Scientist: The target is the Halobacterial output domain-containing protein: MTLQEGQRVKLAADLRLTDPIEVSGAVIGILSLAADTAGTVEEVVEHVREDADVREYERLKSLLDSYGDGMPPESRRQLEEKVGALHPAWAAFQEQGPLVTVQVRFDNGLILSASPQDLYVSV

The starting binder is: SKSRELLEELLKELEKNGIKVEIPKGEELPSDEAIREFVRFIFPNASPEEEERYFKAFKELIKEAQ

Predicted complex (target, then binder):
């Protein structure tokens, strides 16, 4: 599910916002937002994901599909082995889906930019 | 009793805003200005009067954590 601009959301779990905050050289505290803190999605960004093994899988698979029938048997077998070795990485990448980050303006006035959409559920 | 009332007000406001704060033990006490900056960071929309109350409450909270 991809969140949309204007959508009402809430945090699915407590979210640590900071490492210990220092002001003028003194550590003051650590901030977290509580689960169920509500806000509104202001921005949705879908990122292009790249993976070297996935790219190589697609390249080799295309070669096999296009030219495999015309290859010497040993060459075809070696290509099939390489494609097979890369298939788990390709399959895992397909299951992850797109990387989506959002900017959420919480009702308390806090804005959290570039946060993974999985931090949120619909209200 | 007055300090406790201010602390209770701060804790209610933090809960209302969904903010949790953890105060590390054994640290040097922050300056008043550092505490005020922290309060302004947490409550950017607070009135000057609210900011002063939260500052006093936070100062007491930090002292108790020591």
């Amino acid at each position: 599910m991809t969140l949309q601009e204007g959508q009402r959301v809430k945090l699915a779990a407590d979210l640590r916002l900071t490492d210990p905050i220092e002001v003028s050289g003194a550590v003051i505290g650590i901030l977290s937002l509580a689960a169920d803190t509500a806000g509104t999605v202001e921005e949705v960004v879908e990122h292009v994901r790249e993976d070297a093994d996935v790219r190589e899988y697609e390249r080799l698979k295309s070669l096999l599909d296009s030219y495999g029938d015309g290859m010497p048997p040993e060459s075809r077998r070696q290509l099939e082995e390489k494609v097979g070795a890369l298939h788990p990485a390709w399959a895992a990448f397909q299951e992850q889906g797109p990387l989506v980050t959002v900017q959420v303006r919480f009702d308390n006035g806090l804005i959290l930019s570039a946060s993974p959409q999985d931090l949120y559920v619909s209200v | 009793s007055k300090s406790r009332e201010l602390l209770e007000e701060l804790l209610k406001e933090l809960e209302k805003n969904g903010i949790k704060v953890e105060i590390p033990k054994g640290e040097e006490l922050p300056s008043d200005e550092a505490i005020r900056e922290f309060v302004r960071f947490i409550f950017p929309n607070a009135s000057p009067e609210e900011e002063e109350r939260y500052f006093k409450a936070f100062k007491e909270l930090i002292k108790e954590a020591q």

Colleague: All structures and binding effects here are computed predictions, not laboratory measurements.

Scientist: The first step mutates the binder, E to P at position 28. Is it predicted to become less sticky?

Colleague: No, it is predicted to be stickier and becomes the parent sequence. The starting binder has no reliable pose, but this loop proline makes no lasting target contact, so contacts don't explain the gain.

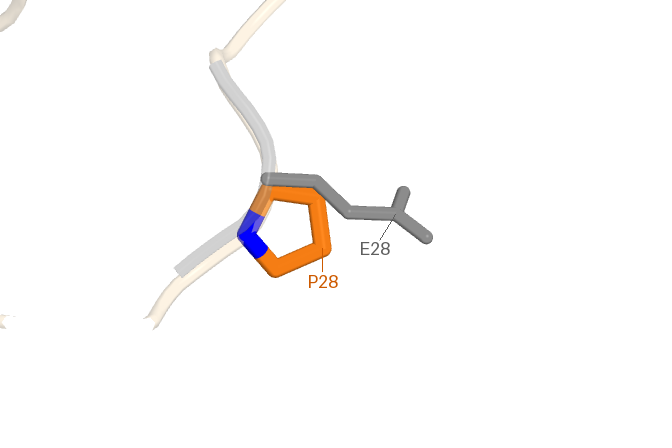
E to P at position 28, with no target residue nearby; close-ups show old side chains gray, new ones orange and target residues blue. Only one of the repeated predictions is pictured each time, with dashes for its possible hydrogen bonds; the text goes by what most predictions agree on, which may be fewer bonds.

Scientist: Does E to L at position 22 outperform the parent sequence?

Colleague: No, it is predicted to underperform. E22, in the binder's strand, has a backbone hydrogen bond with target I30. Leucine could make that bond too, yet the pose becomes uncertain, suggesting the side chain matters.

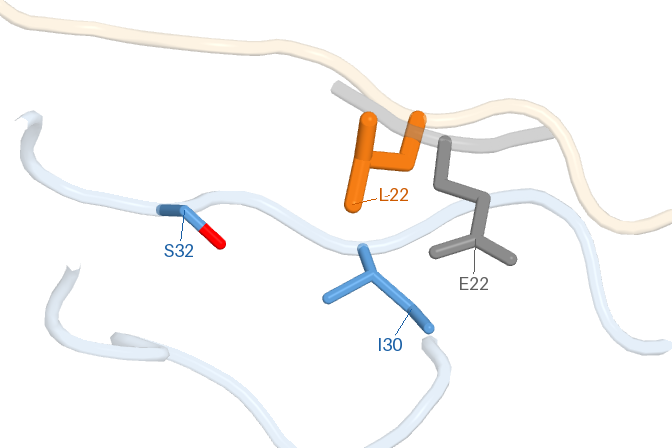
E to L at position 22, with target I30 and S32.

Scientist: Would E to D at position 27 plus E to F at position 37 be expected to raise or lower binding?

Colleague: Neither, by prediction, so the parent sequence stays. The shorter loop residue D27 only grazes target V27, where glutamate packed. In helix 2, F37 rests on target V23 just as glutamate did.

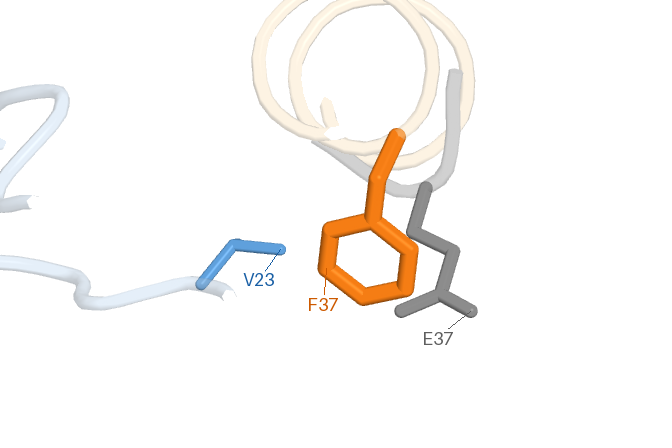
E to F at position 37, with target V23.

Scientist: Would you expect K to P at position 20 with F to K at position 41 to destabilise the complex?

Colleague: Yes, severely, with no reliable pose predicted. Binder K20 had a salt bridge to target D14 and a backbone hydrogen bond with target S32, while F41 in helix 2 lay against target L31. Losing the strand's lysine or putting charge beside that leucine could each hurt.

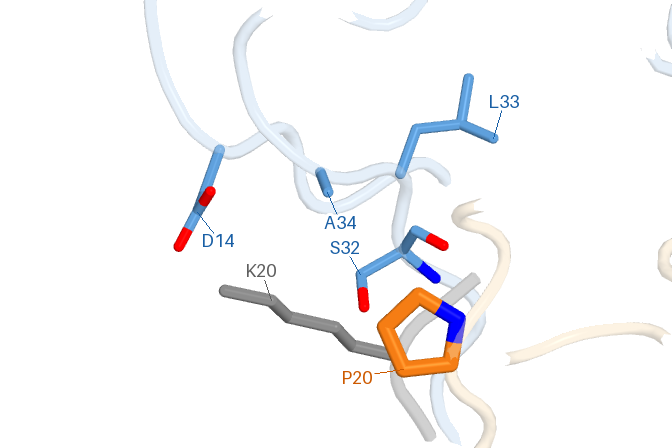
K to P at position 20, with target D14, S32, L33 and A34.

Scientist: Is the variant with P to E at position 24 and F to I at position 41 predicted to be the better binder?

Colleague: Yes, predicted far better, and both mutations carry forward. The loop proline only brushed the target. E24 packs against target P20, V27 and I28 and forms a backbone hydrogen bond with I28, plausibly using the amide hydrogen proline lacks. Binder P28 and P30 now reach target A26, while I41 only skims target L31. The two mutations' shares can't be separated.

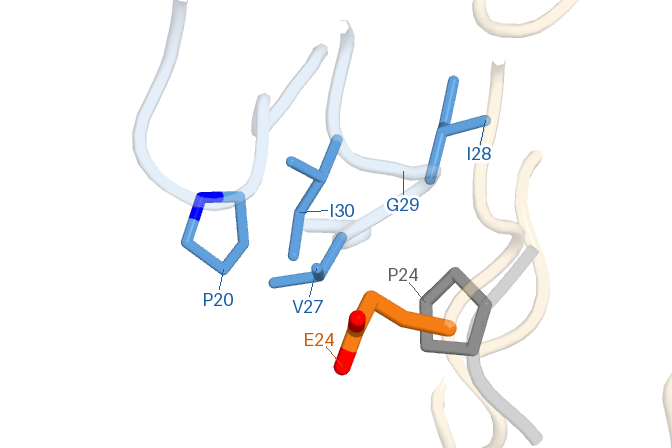
P to E at position 24, with target P20 and V27 through I30.

Scientist: Suppose we introduce E to R at position 24, L to I at 29, P to V at 30 and I to Y at 35. What happens?

Colleague: Predicted binding drops sharply, and no dependable pose remains. Binder E24 and P30 had packed against the target's A26 to I28 stretch, which L29 and I35 touched lightly. Any of the four could contribute.

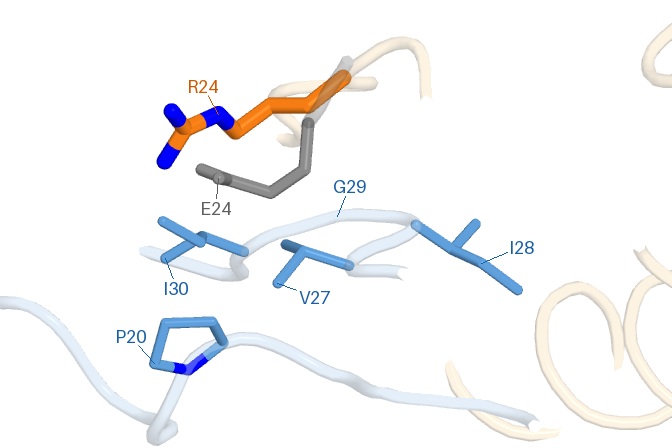
E to R at position 24, with target P20 and V27 through I30.

Scientist: With E to V at position 27, is the binder expected to be less sticky?

Colleague: Yes, in the prediction. Glutamate had no lasting contact here, and valine just grazes target V27. Binder E24 loses its packing on target I28, and P28 leaves target A26, so the branched side chain may distort the loop.

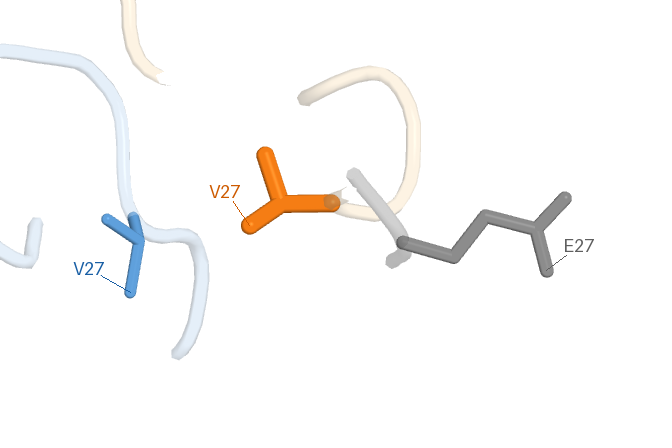
E to V at position 27, with target V27.

Scientist: Does P to W at position 28 outperform the parent sequence?

Colleague: No, it is predicted to fall far short. Proline sat against target A26, and with tryptophan the pose is uncertain. Perhaps this loop cannot accommodate so large a ring.

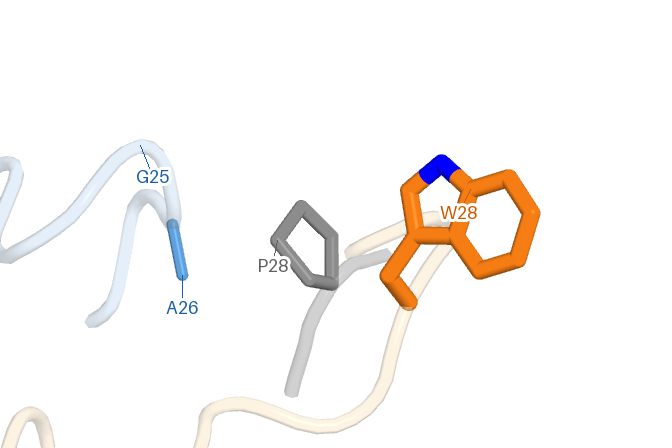
P to W at position 28, with target G25 and A26.

Scientist: Would K to P at position 20 alone be predicted to raise or lower binding?

Colleague: It is expected to lower it greatly, leaving no reliable pose. Proline has neither the charge for target D14 nor a backbone amide hydrogen, so it probably disrupts both the salt bridge and strand pairing at target S32.

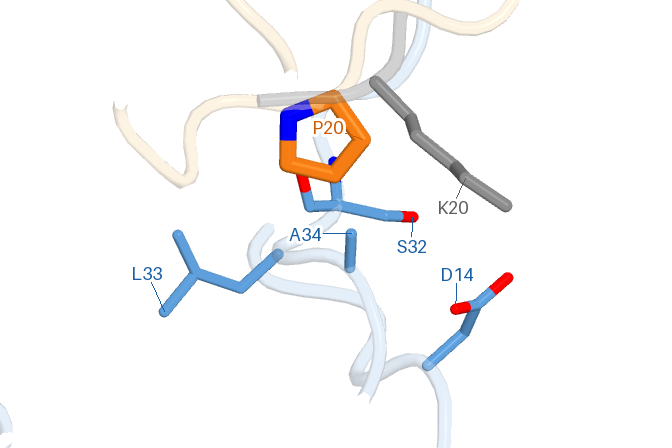
K to P at position 20, laid onto the earlier pose, with target D14, S32, L33 and A34.

Scientist: Would E to D at position 24 destabilise the complex?

Colleague: Yes, it is predicted to be far less stable. Aspartate keeps the charge, the backbone bond with target I28 and contact with target V27, but loses packing on target P20 and I28. Glutamate's extra methylene seems to provide necessary reach.

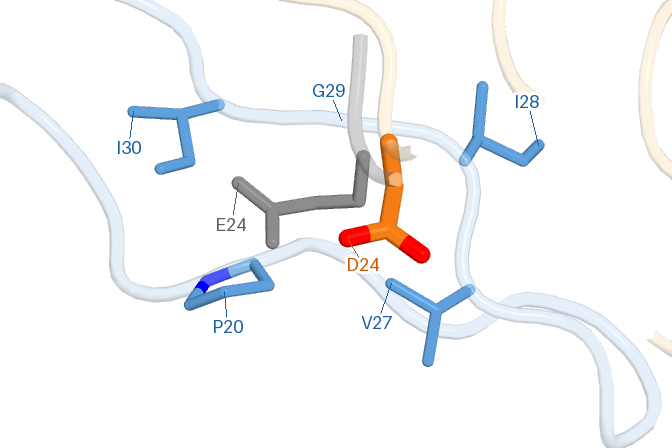
E to D at position 24, with target P20 and V27 through I30.

Scientist: Are E to H at position 22, E to Y at 24, P to D at 28 and P to L at 30 predicted to make a better binder?

Colleague: No, predicted far worse, without a settled pose. The glutamates had backbone bonds with target I30 and I28, and both prolines touched target A26. With strand and loop altered together, no single cause stands out.

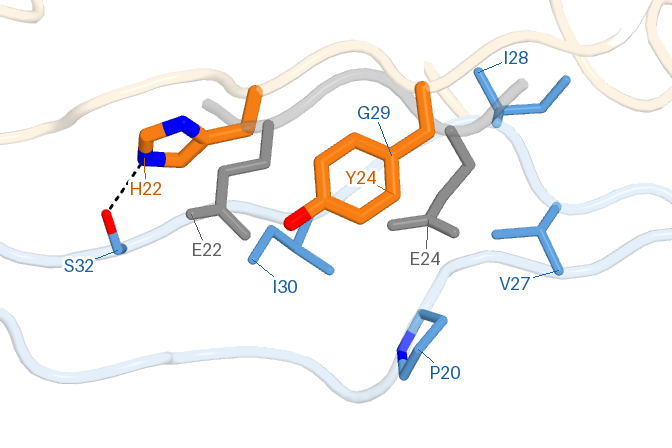
E to Y at position 24 and E to H at 22, with target P20, V27 through I30, and S32.

Scientist: What happens if we introduce I to Y at position 19?

Colleague: Predicted binding falls steeply. In the strand, isoleucine lightly touched target L31 through L33, whereas tyrosine packs against target L17, L31 and L33. However, binder N17, V21 and P28 lose contacts, so the ring may push its neighbours out of place.

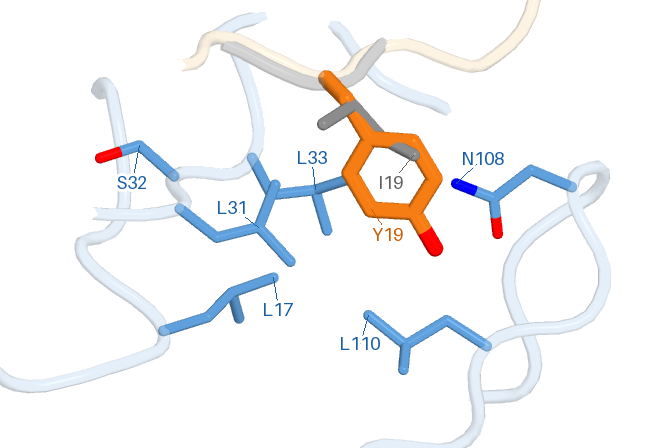
I to Y at position 19, with target L17, L31, S32, L33, N108 and L110.

Scientist: Are E to L at position 24, P to L at 30, I to V at 35 and F to N at 38 expected to make it less sticky?

Colleague: Yes, much less by prediction, and the pose is unresolved. All four original residues touched target I28, and F38 in helix 2 also covered target I21. Small, polar asparagine seems ill suited to those isoleucines, though its effect isn't isolated.

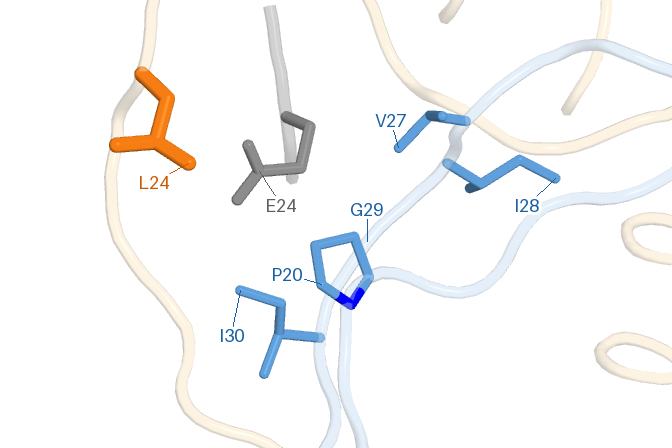
E to L at position 24, laid onto the earlier pose, with target P20 and V27 through I30.

Scientist: Does combining L to A at position 6, P to K at 28, A to G at 57 and F to M at 58 outperform the parent sequence?

Colleague: It is predicted to, and all four are kept. K28 gives up proline's contact with target A26, and the others, in helices 1 and 3, have no lasting target contact before or after. Binder F38 gains target L31 while N17 loses packing on target N108, so the benefit may be indirect.

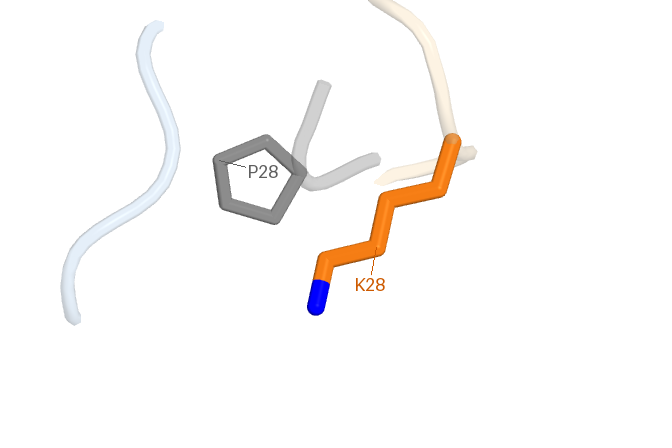
P to K at position 28, with the old binder laid onto the new pose and no target residue nearby.

Scientist: Would K to R at position 20 plus F to H at position 38 be expected to raise or lower binding?

Colleague: It is predicted to lower it a great deal, with no trustworthy pose. Arginine keeps the charge that paired with target D14 but changes its shape. Histidine is more polar than the phenylalanine covering target I21, I28, G29 and L31. Either could be responsible.

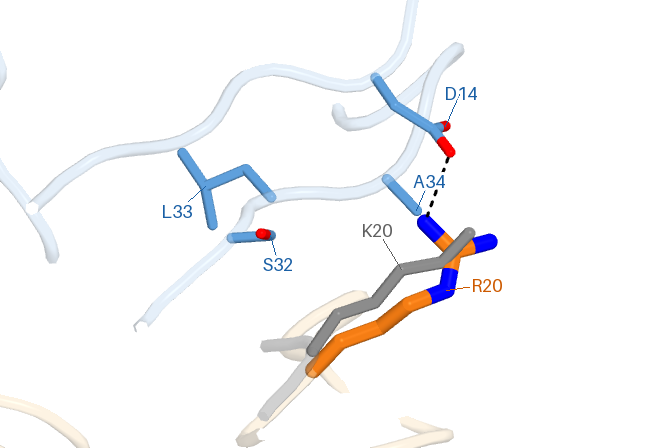
K to R at position 20, with target D14, S32, L33 and A34.

Scientist: Would L to M at position 14 destabilise the complex?

Colleague: No, it is predicted to stabilise it, and this becomes the parent sequence. Neither residue in helix 1 makes steady target contact. Binder N17 and I19 gain packing on target N108, while V21 and F38 lose target L31. Flexible methionine may let the binder settle differently.

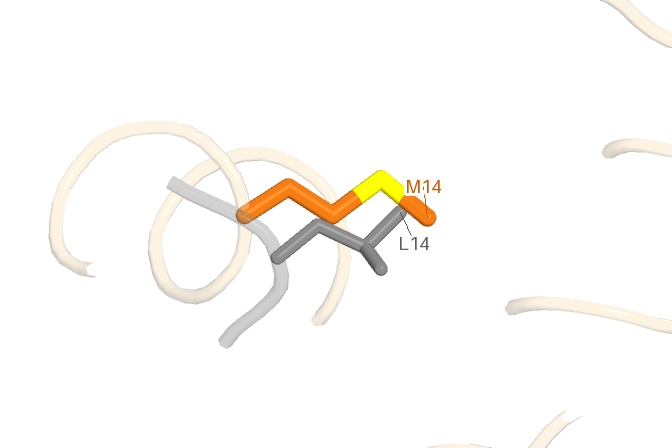
L to M at position 14, with no target residue nearby.

Scientist: Is K to E at position 28 predicted to give the better binder?

Colleague: No, predicted comparable, so lysine stays. Neither makes lasting target contact, which may explain why reversing the charge matters so little.

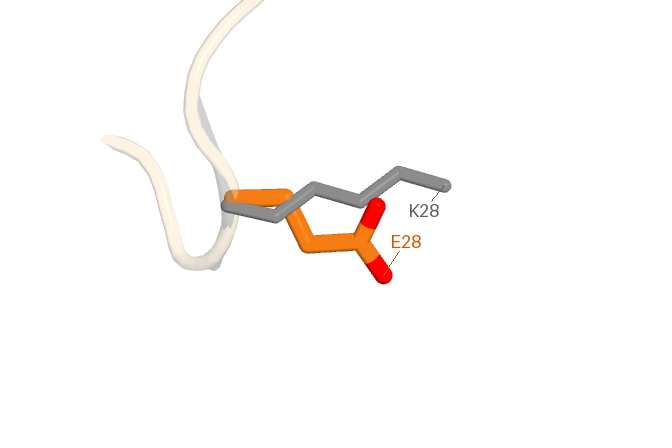
K to E at position 28, with no target residue nearby.

Scientist: What happens with K to I at position 20, E to N at 24, I to L at 42 and R to A at 53?

Colleague: Binding is expected to decrease greatly. Positions 20 and 24 keep their backbone bonds, but I20 loses the salt bridge to target D14, and N24 loses packing on target P20 and I28, as aspartate did. Those losses are plausible causes, since L42 still meets target L31 and position 53 stays off the interface.

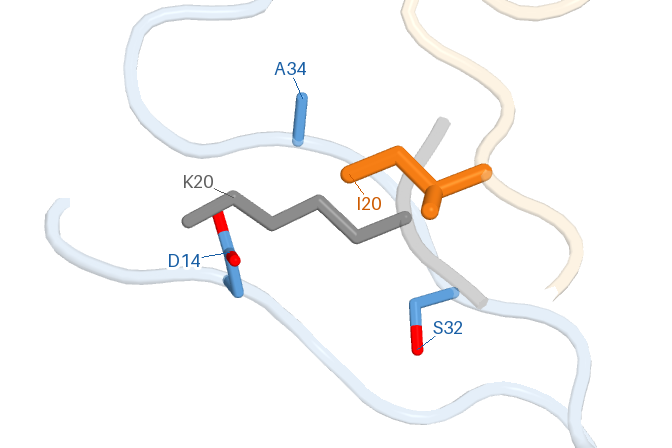
K to I at position 20, with target D14, S32 and A34.

Scientist: With V to Y at position 21, is the binder expected to be less sticky?

Colleague: Yes, predicted far less sticky. The strand's valine only brushed target I30 and L31. Tyrosine packs against target I28 and G29 and hydrogen bonds to the I28 backbone, but binder E24 loses both its bond and its packing there. The ring seems to displace a more valuable contact.

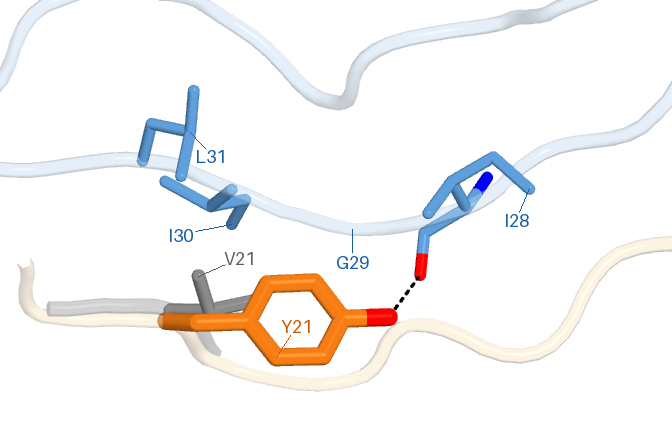
V to Y at position 21, with target I28 through L31.

Scientist: Which design is best overall?

Colleague: The parent sequence from step 16, predicted to bind far better than the start, with a confident interface: SKSREALEELLKEMEKNGIKVEIEKGEKLPSDEAIREFVRIIFPNASPEEEERYFKGMKELIKEAQ

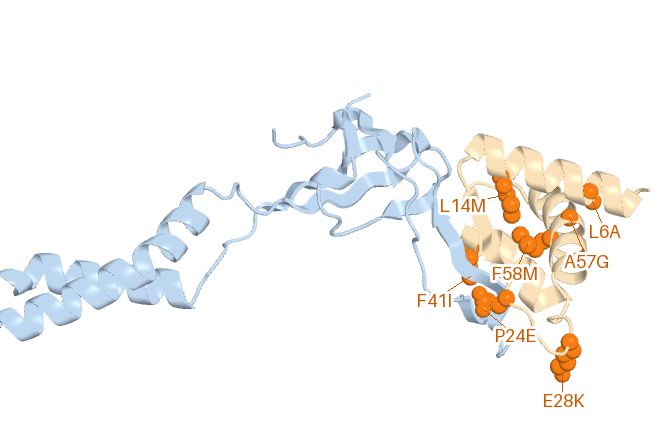
The final complex, with the target pale blue, the binder pale orange and side chains that differ from the start as orange spheres.

Scientist: What does this target want from a binder?

Colleague: The predictions favor pairing along its exposed strand, with backbone bonds from binder G18, K20, E22 and E24 to target A34, S32, I30 and I28, respectively. They favor lysine at 20 for target D14, glutamate at 22, and glutamate's length at 24 for target P20, V27 and I28.

Alongside, the best design covers a hydrophobic patch with nonpolar side chains: binder F38 and I41 on target I21, P30 and F38 on target I28, and I42 on target L31. Binder N17, P44 and N45 hold the target's D107 to L110 segment.

The predictions disfavor proline at 20, shorter side chains at 24, leucine at 22, valine at 27 and large rings at 19, 21 or 28. Added contacts appear unhelpful when they displace those along the strand.